Scientist: What surface does this minibinder cover on its target, a bacterial HNH nuclease domain-containing protein?

Colleague: A patch of charged helices and a neighboring loop containing tryptophan and prolines. All structures and binding changes here are computed, not measured.

Scientist: Here is the target: MSASKRRRVLDIIATDNTFERTDFRGREVWLGKCLHCNAHLMVDLNGDPISRATIEHIIPRTHGGTDALENLGLACARCNQGKGSRHDPRYNKDARAQELVARLQARRRERWRIPEAPDSED

And the starting binder: QELSEAERAEISFRLMAEVYEYYADYKAKHGSVSRKIYKAFRKVYEAARKGNKTGDFDEALRLFEEFKELLASQ

Here is the predicted structure of the unmutated complex.
């Protein structure tokens, strides 16, 4: 995964209150939750996914979604693969798609947090 | 003229996300942030939270402009 994508993963983690540093088999990792299904996601401290977490656009780019952090979250591979075709011109008109987007937007807002202070020695 | 609860929450969230983008871009370019920069970032964030409760975002907007000026001065 590219350095810019790793940085973006870390930006999402820094602003998502479900992600905590935890020890996993002697290794410190980020452990948090899929935006869609709440399954646990594991990411190393450099931003490389351990559990196949991927960047999720809440509103897909093909339907007007931006790369702004408010439109980004982390999703597990199963949920990312199950999102369906992004070519579908009717995606934004589908009532179920609209309800999903609204639910994900609300969840992203609810999980939002201020990042921790840099290199705090406490 | 008063903002609804939902409107305040949305404005607050957008402000917090936008100020974070400036902070994160600065951190990426310089490799780190000073305590001064982090404190200025946090002040904008807390003012945005206050605006969510009061409906008045003038302080958050003013502090955000000062934060951008601080970053540019580095």
């Amino acid at each position: 995964m590219s350095a810019s994508k790793r940085r973006r993963v870390l930006d999402i983690i820094a602003t998502d209150n479900t992600f905590e540093r935890t020890d996993f088999r002697g290794r410190e990792v980020w452990l948090g939750k899929c935006l869609h299904c709440n399954a646990h996601l594991m990411v190393d401290l450099n931003g490389d996914p351990i559990s196949r977490a991927t960047i999720e656009h809440i509103i897909p780019r093909t339907h007007g979604g931006t790369d702004a952090l408010e439109n980004l979250g982390l999703a597990c591979a199963r949920c990312n693969q199950g999102k369906g075709s992004r070519h579908d011109p009717r995606y934004n008109k589908d009532a179920r798609a609209q309800e999903l987007v609204a639910r994900l937007q609300a969840r992203r807002r609810e999980r939002w947090r201020i990042p921790e202070a840099p290199d705090s020695e406490d | 003229q008063e903002l609804s609860e939902a409107e305040r929450a949305e404005i607050s969230f957008r402000l917090m996300a936008e100020v974070y983008e400036y902070y994160a871009d600065y951190k990426a370019k310089h490799g780190s942030v000073s305590r001064k920069i982090y404190k200025a970032f946090r002040k904008v964030y807390e003012a945005a939270r206050k605006g969510n409760k009061t409906g008045d975002f003038d302080e958050a907007l003013r502090l955000f402009e000062e934060f951008k000026e601080l970053l540019a001065s580095q």

Colleague: The binder's first helix lies across target R7, R8, D11, L69, E70, R109 and W112. Its second follows the target loop from W112 to P118.

Scientist: Is R14N, in the first helix, bad news for binding?

Colleague: No, it's predicted to be neutral. Arginine and asparagine both only graze target E70, so there seems little to lose. The start remains the parent sequence, the best design so far, on which each mutant is built.

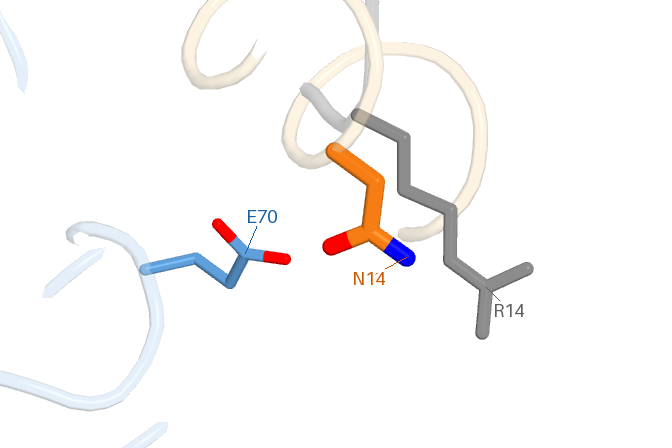
R14N near target E70, with the old side chain gray, the new one orange and target residues blue. The close-ups each come from a single predicted structure, whose polar contacts are dashed; the text counts only contacts that most of the models share.

Scientist: Is binding gained or reduced with E10V and A24V, in the same helix?

Colleague: Neither; the prediction is about unchanged, and both are dropped. The valines settle against target R109 and D11, respectively, but binder Y20 loses its hydrogen bond to D11, perhaps offsetting that packing.

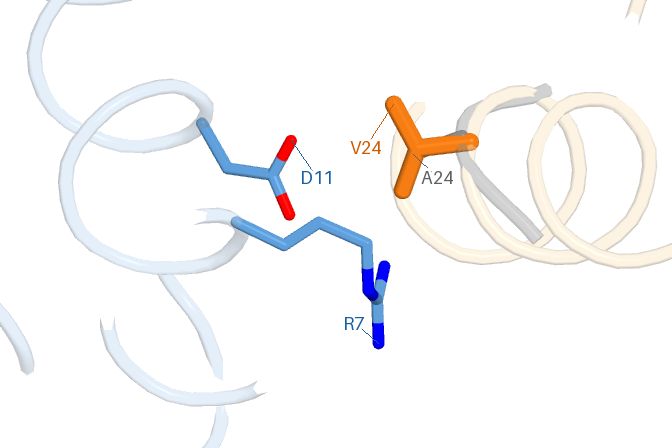
A24V with target R7 and D11.

Scientist: Suppose someone swaps in R35H, in the second helix. Is that an upgrade?

Colleague: Yes, a predicted upgrade. The arginine has no lasting contact, whereas histidine rests against target D122. Its compact ring may suit that acidic tail. R35H joins the parent sequence.

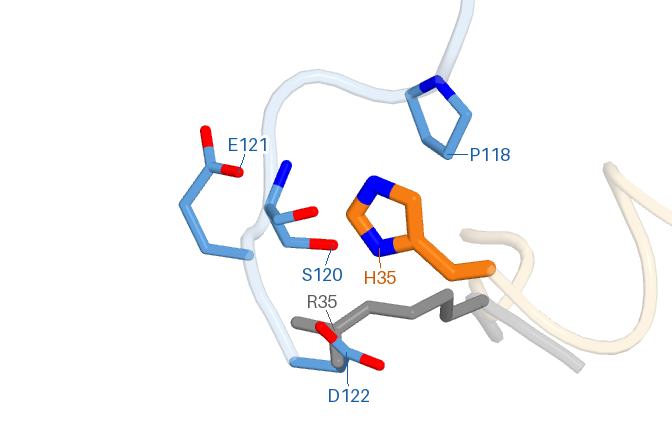
R35H with target P118 and S120 to D122.

Scientist: Is Y38Q, further along that helix, bad news?

Colleague: Yes, predicted binding suffers badly. Tyrosine hydrogen-bonds to the backbone of target P115 and lies against E116, A117 and P118. Glutamine merely brushes P118 and D119, probably lacking the ring's reach and broad face.

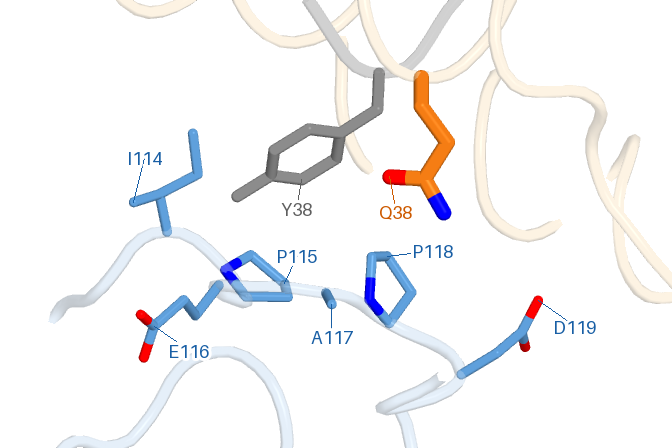
Y38Q with target I114 to D119.

Scientist: Is binding gained or reduced with Y20K and D25Y, in the first helix?

Colleague: Sharply reduced, in the prediction. In the parent sequence, Y20 bonds to target D11 and nestles against T15, L69 and P115, while D25 forms a salt bridge with target R7. The mutant can't be placed reliably, and neither edit can be singled out.

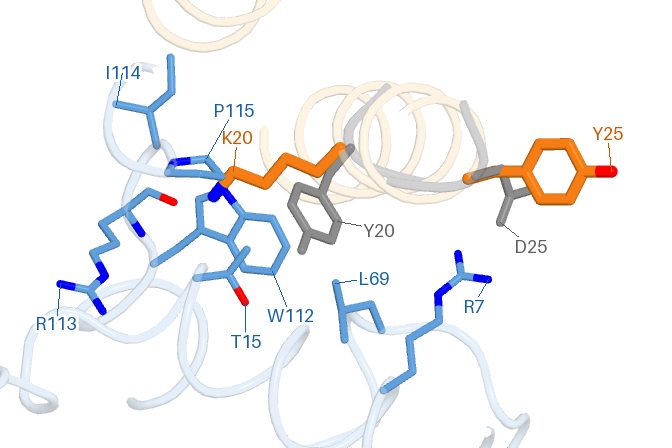
Y20K and D25Y laid onto the earlier design's pose, with target residues including R7, T15, L69 and P115.

Scientist: Would Y20D alone be an upgrade?

Colleague: No, a predicted downgrade. Aspartate touches target W112 and P115 but gives up D11, T15 and L69. It is probably too short to span the site, and its charge would repel D11.

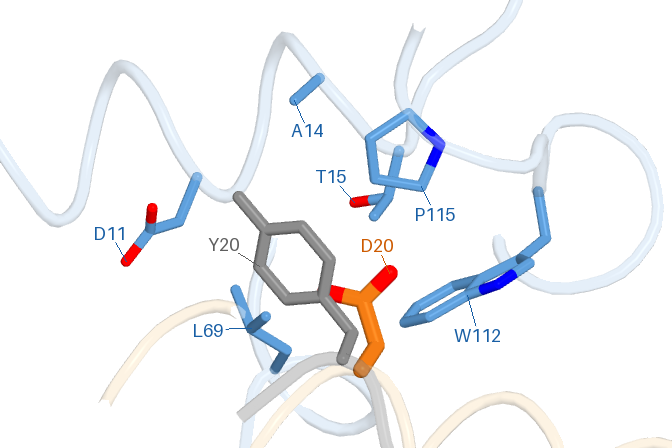
Y20D with target D11, T15, L69, W112 and P115.

Scientist: Is V33S, in the loop between those helices, bad news?

Colleague: Yes, binding is expected to suffer. Valine sits against target P118, while serine only skims it and D122. A small polar group is likely a poorer partner for proline's nonpolar ring.

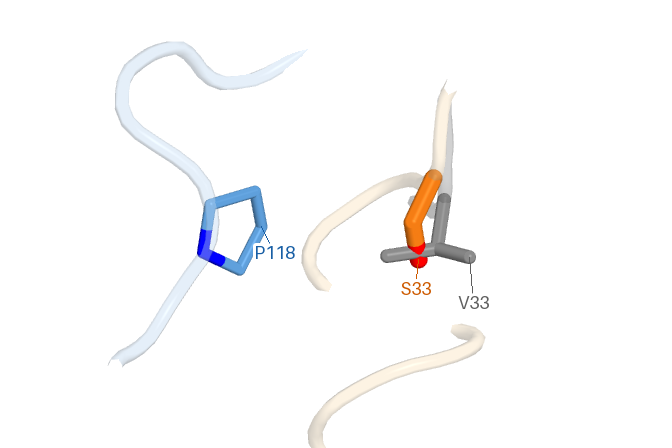
V33S with target P118.

Scientist: And with V33F, is binding gained or reduced?

Colleague: Greatly reduced, by the prediction. Phenylalanine reaches target A117 as well as P118, but binder Y38 loses its packing on P118. The ring may crowd its neighbor, suggesting this position needs modest nonpolar bulk.

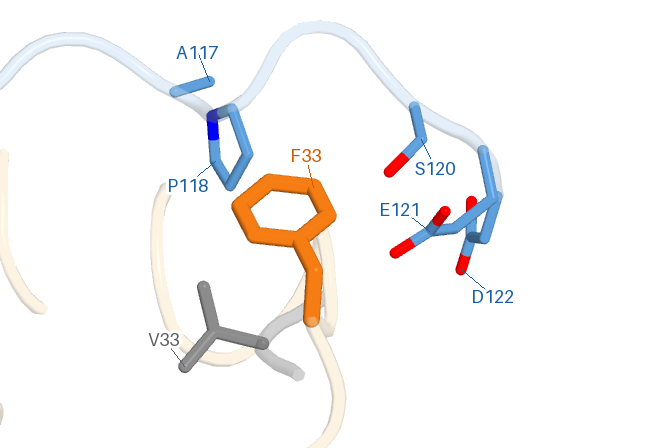
V33F with target A117, P118 and S120 to D122.

Scientist: Suppose we pair S34A, in that loop, with Y38R. An upgrade?

Colleague: No, a large predicted downgrade. Alanine loses serine's faint touch on target P118. Arginine keeps P118 and hydrogen-bonds to S120, but lacks tyrosine's bond to the P115 backbone, and binder F41 leaves target I114. Given Y38Q, I suspect the missing tyrosine, though the edits aren't separated.

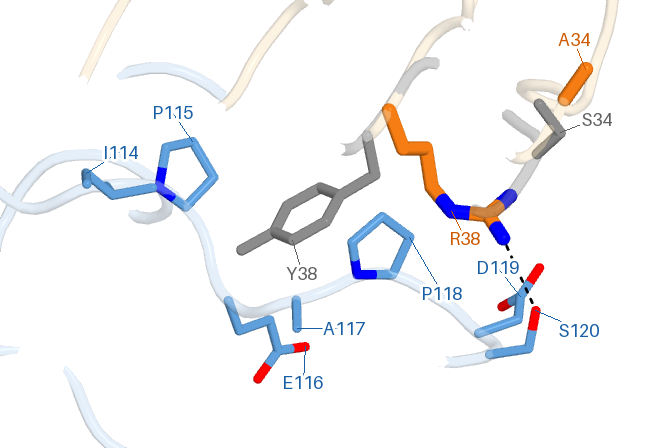
Y38R and S34A with target I114 to S120.

Scientist: Are E21Y and D25E, in the first helix, bad news?

Colleague: Yes, modelled binding suffers. E25 keeps the salt bridge to target R7. E21, although close to the like-charged D11, pairs with target R8 and bonds to the L69 backbone, while tyrosine holds nothing steadily. That loss is the likelier cause.

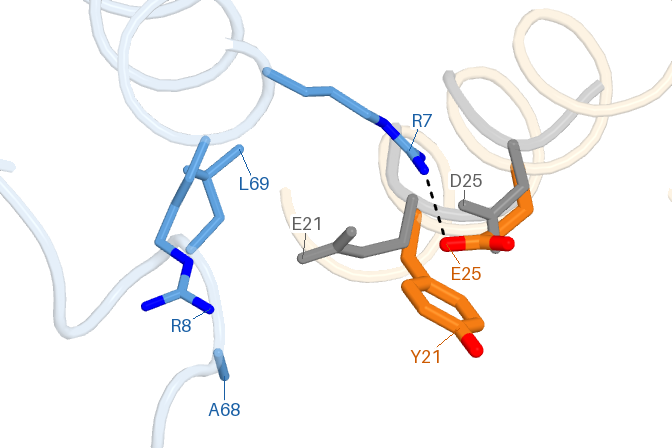
E21Y and D25E with target R7, R8, A68 and L69.

Scientist: Is binding gained or reduced with A17K, a turn earlier?

Colleague: Much reduced, the prediction says. Lysine keeps alanine's contact with target W112 and adds a salt bridge to E70, but binder E21 and D25 lose theirs to R8 and R7. The long side chain may disturb how the helix sits.

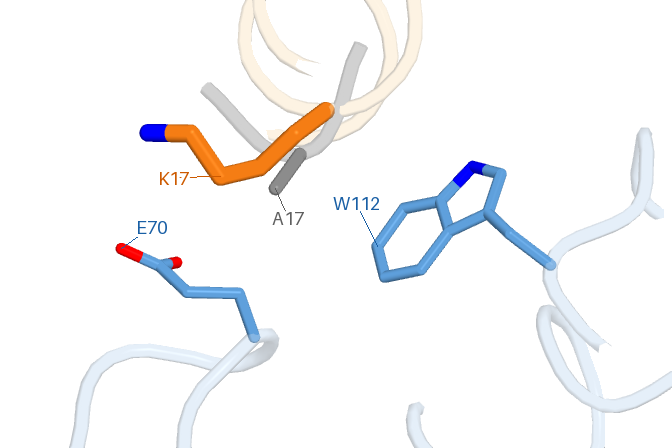
A17K with target E70 and W112.

Scientist: Would Y20W with Y38F be an upgrade?

Colleague: No, a steep predicted downgrade. Tryptophan covers tyrosine's site and adds target A14, but loses the hydrogen bond to D11. Phenylalanine loses the bond to the P115 backbone and retains only A117. The hydroxyls may matter, though the pair can't show which matters more.

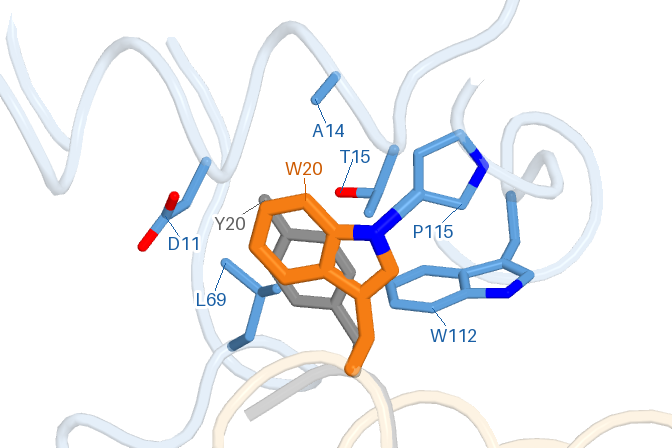
Y20W with target D11, A14, T15, L69, W112 and P115.

Scientist: Is F13E, in the first helix, bad news?

Colleague: Yes, predicted binding suffers severely. Phenylalanine lies among target E70, R108, R109 and W112, and the mutant has no dependable pose. Despite the arginines, this site probably needs a nonpolar ring against their stems and the tryptophan.

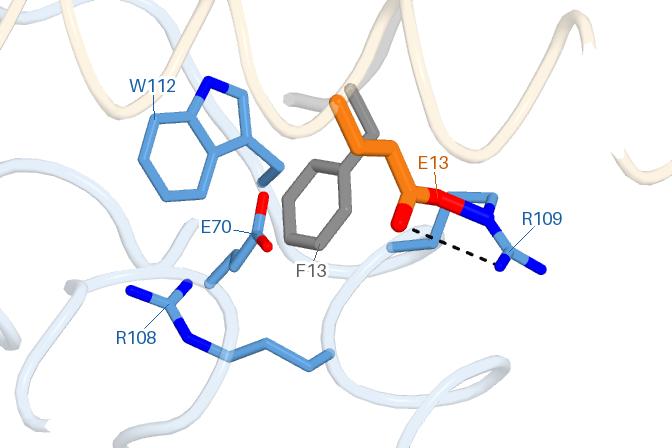
F13E with target E70, R108, R109 and W112.

Scientist: Then is binding gained or reduced with F13Y?

Colleague: Reduced in the prediction, though less severely. The ring keeps target E70, R109 and W112 but loses R108, and binder M16 comes off W112. The added hydroxyl may fit poorly.

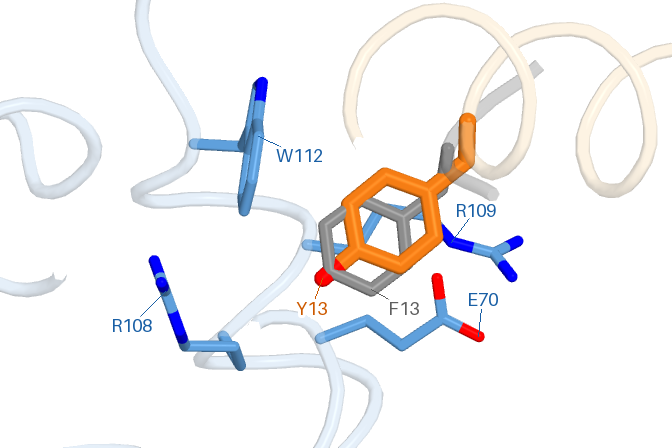
F13Y with target E70, R108, R109 and W112.

Scientist: Suppose Y23I goes into that helix. An upgrade?

Colleague: No, a predicted downgrade. Tyrosine only grazes target P118, and isoleucine makes no stable contact. So small a difference doesn't really explain the drop.

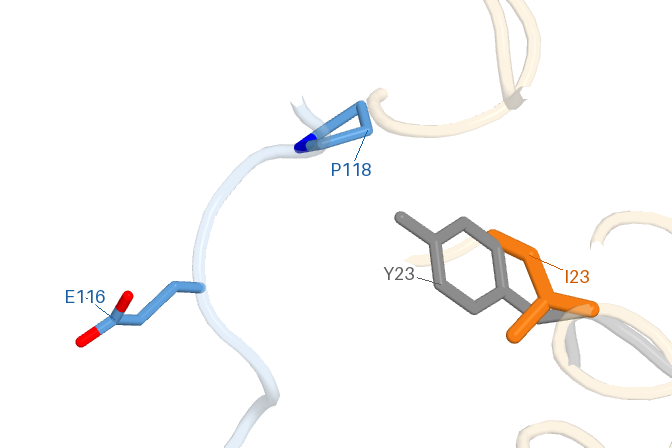
Y23I with target E116 and P118.

Scientist: Are A17V and A28Y, also in the first helix, bad news?

Colleague: No, good news: predicted binding rises. Valine keeps target W112 and adds E70, plausibly filling space without lysine's length. Tyrosine leans on target R7, which alanine hardly reaches. Neither edit gets the credit alone, and both join R35H in the parent sequence.

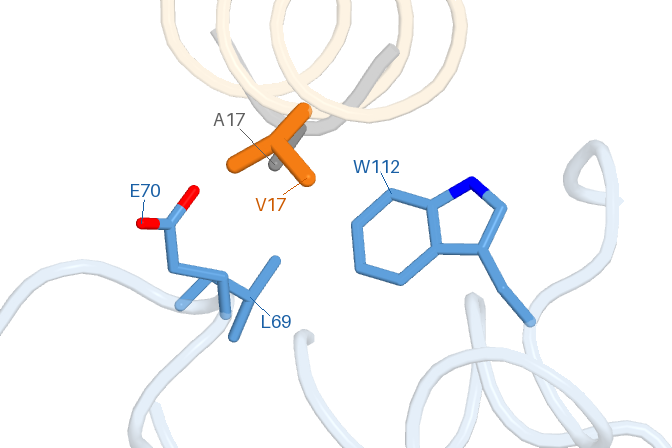
A17V with target L69, E70 and W112.

Scientist: Is binding gained or reduced with Y45S, in the second helix?

Colleague: Gained, by the prediction, so it is carried forward. Tyrosine packs and hydrogen-bonds along target W112, R113 and I114, while serine only touches I114. However, binder Y20 now reaches W112, F13 regains R108, and R42 bonds to the P115 backbone. Removing the ring may let the target loop settle better.

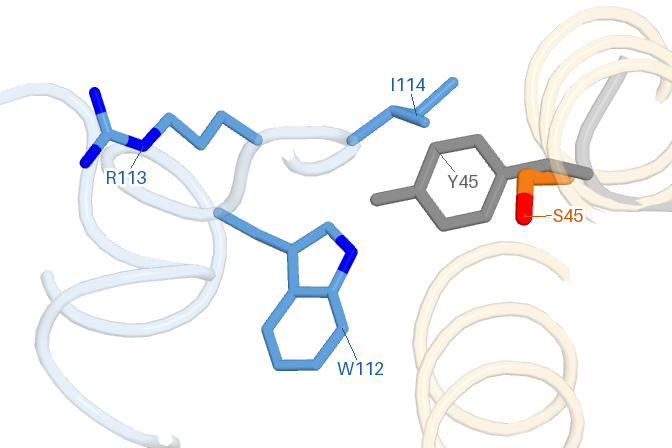
Y45S with target W112, R113 and I114.

Scientist: Would R14A now be an upgrade?

Colleague: No, more of a wash in the prediction, so arginine stays. In this parent sequence it forms a salt bridge with target E70. Alanine loses that, and binder E21 loses its bond to the L69 backbone, so those contacts appear dispensable here.

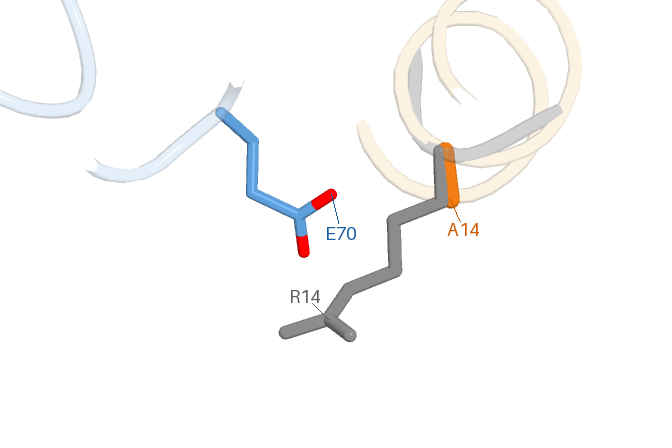
R14A with target E70.

Scientist: Is Y20D bad news in this parent sequence?

Colleague: Yes, predicted binding suffers heavily. Of tyrosine's partners, aspartate keeps only target W112. The binder shifts, with M16 leaving W112 and E21 parting from R8. Again, a short acid seems unable to replace the ring and its bond to D11.

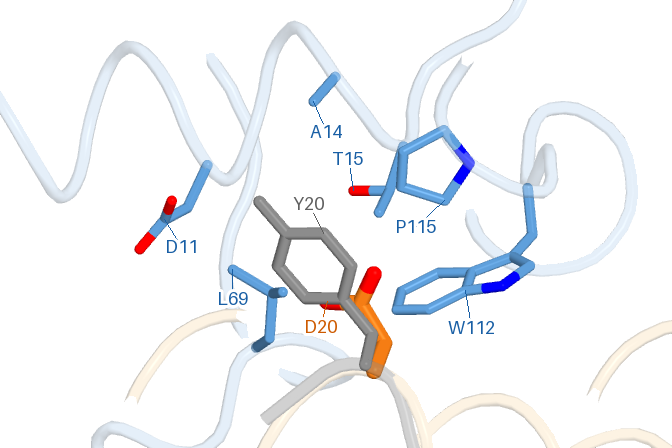
Y20D with target D11, A14, T15, L69, W112 and P115.

Scientist: Which design comes out best overall?

Colleague: The one carrying A17V, A28Y, R35H and Y45S. It is predicted to bind far better than the start, with a confidently modelled interface: QELSEAERAEISFRLMVEVYEYYADYKYKHGSVSHKIYKAFRKVSEAARKGNKTGDFDEALRLFEEFKELLASQ

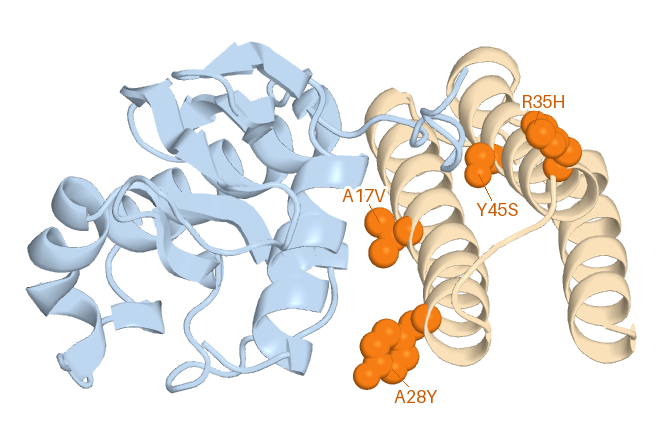
The whole final complex, with the target pale blue, the binder pale orange and side chains that differ from the start as orange spheres.

Scientist: So what does this target want from a binder?

Colleague: The predictions favor an aromatic core: binder F13 against target R108, R109 and W112, Y20 bonded to target D11 beside L69, and Y38 bonded to the backbone around P115. Binder M16 on W112 and F41 and R42 on I114 support it, and an acid at 21 pairs with target R8.

Around that core, they favor valine at binder position 33, histidine at 35, a small serine at 45, and valine at 17 together with tyrosine at 28. Position 14 is tolerant. They disfavor acids at 13 or 20, tyrosine at 13, lysine at 17, serine or phenylalanine at 33, isoleucine at 23 and replacing Y38. A new contact seems worthwhile only when the surrounding interface still fits.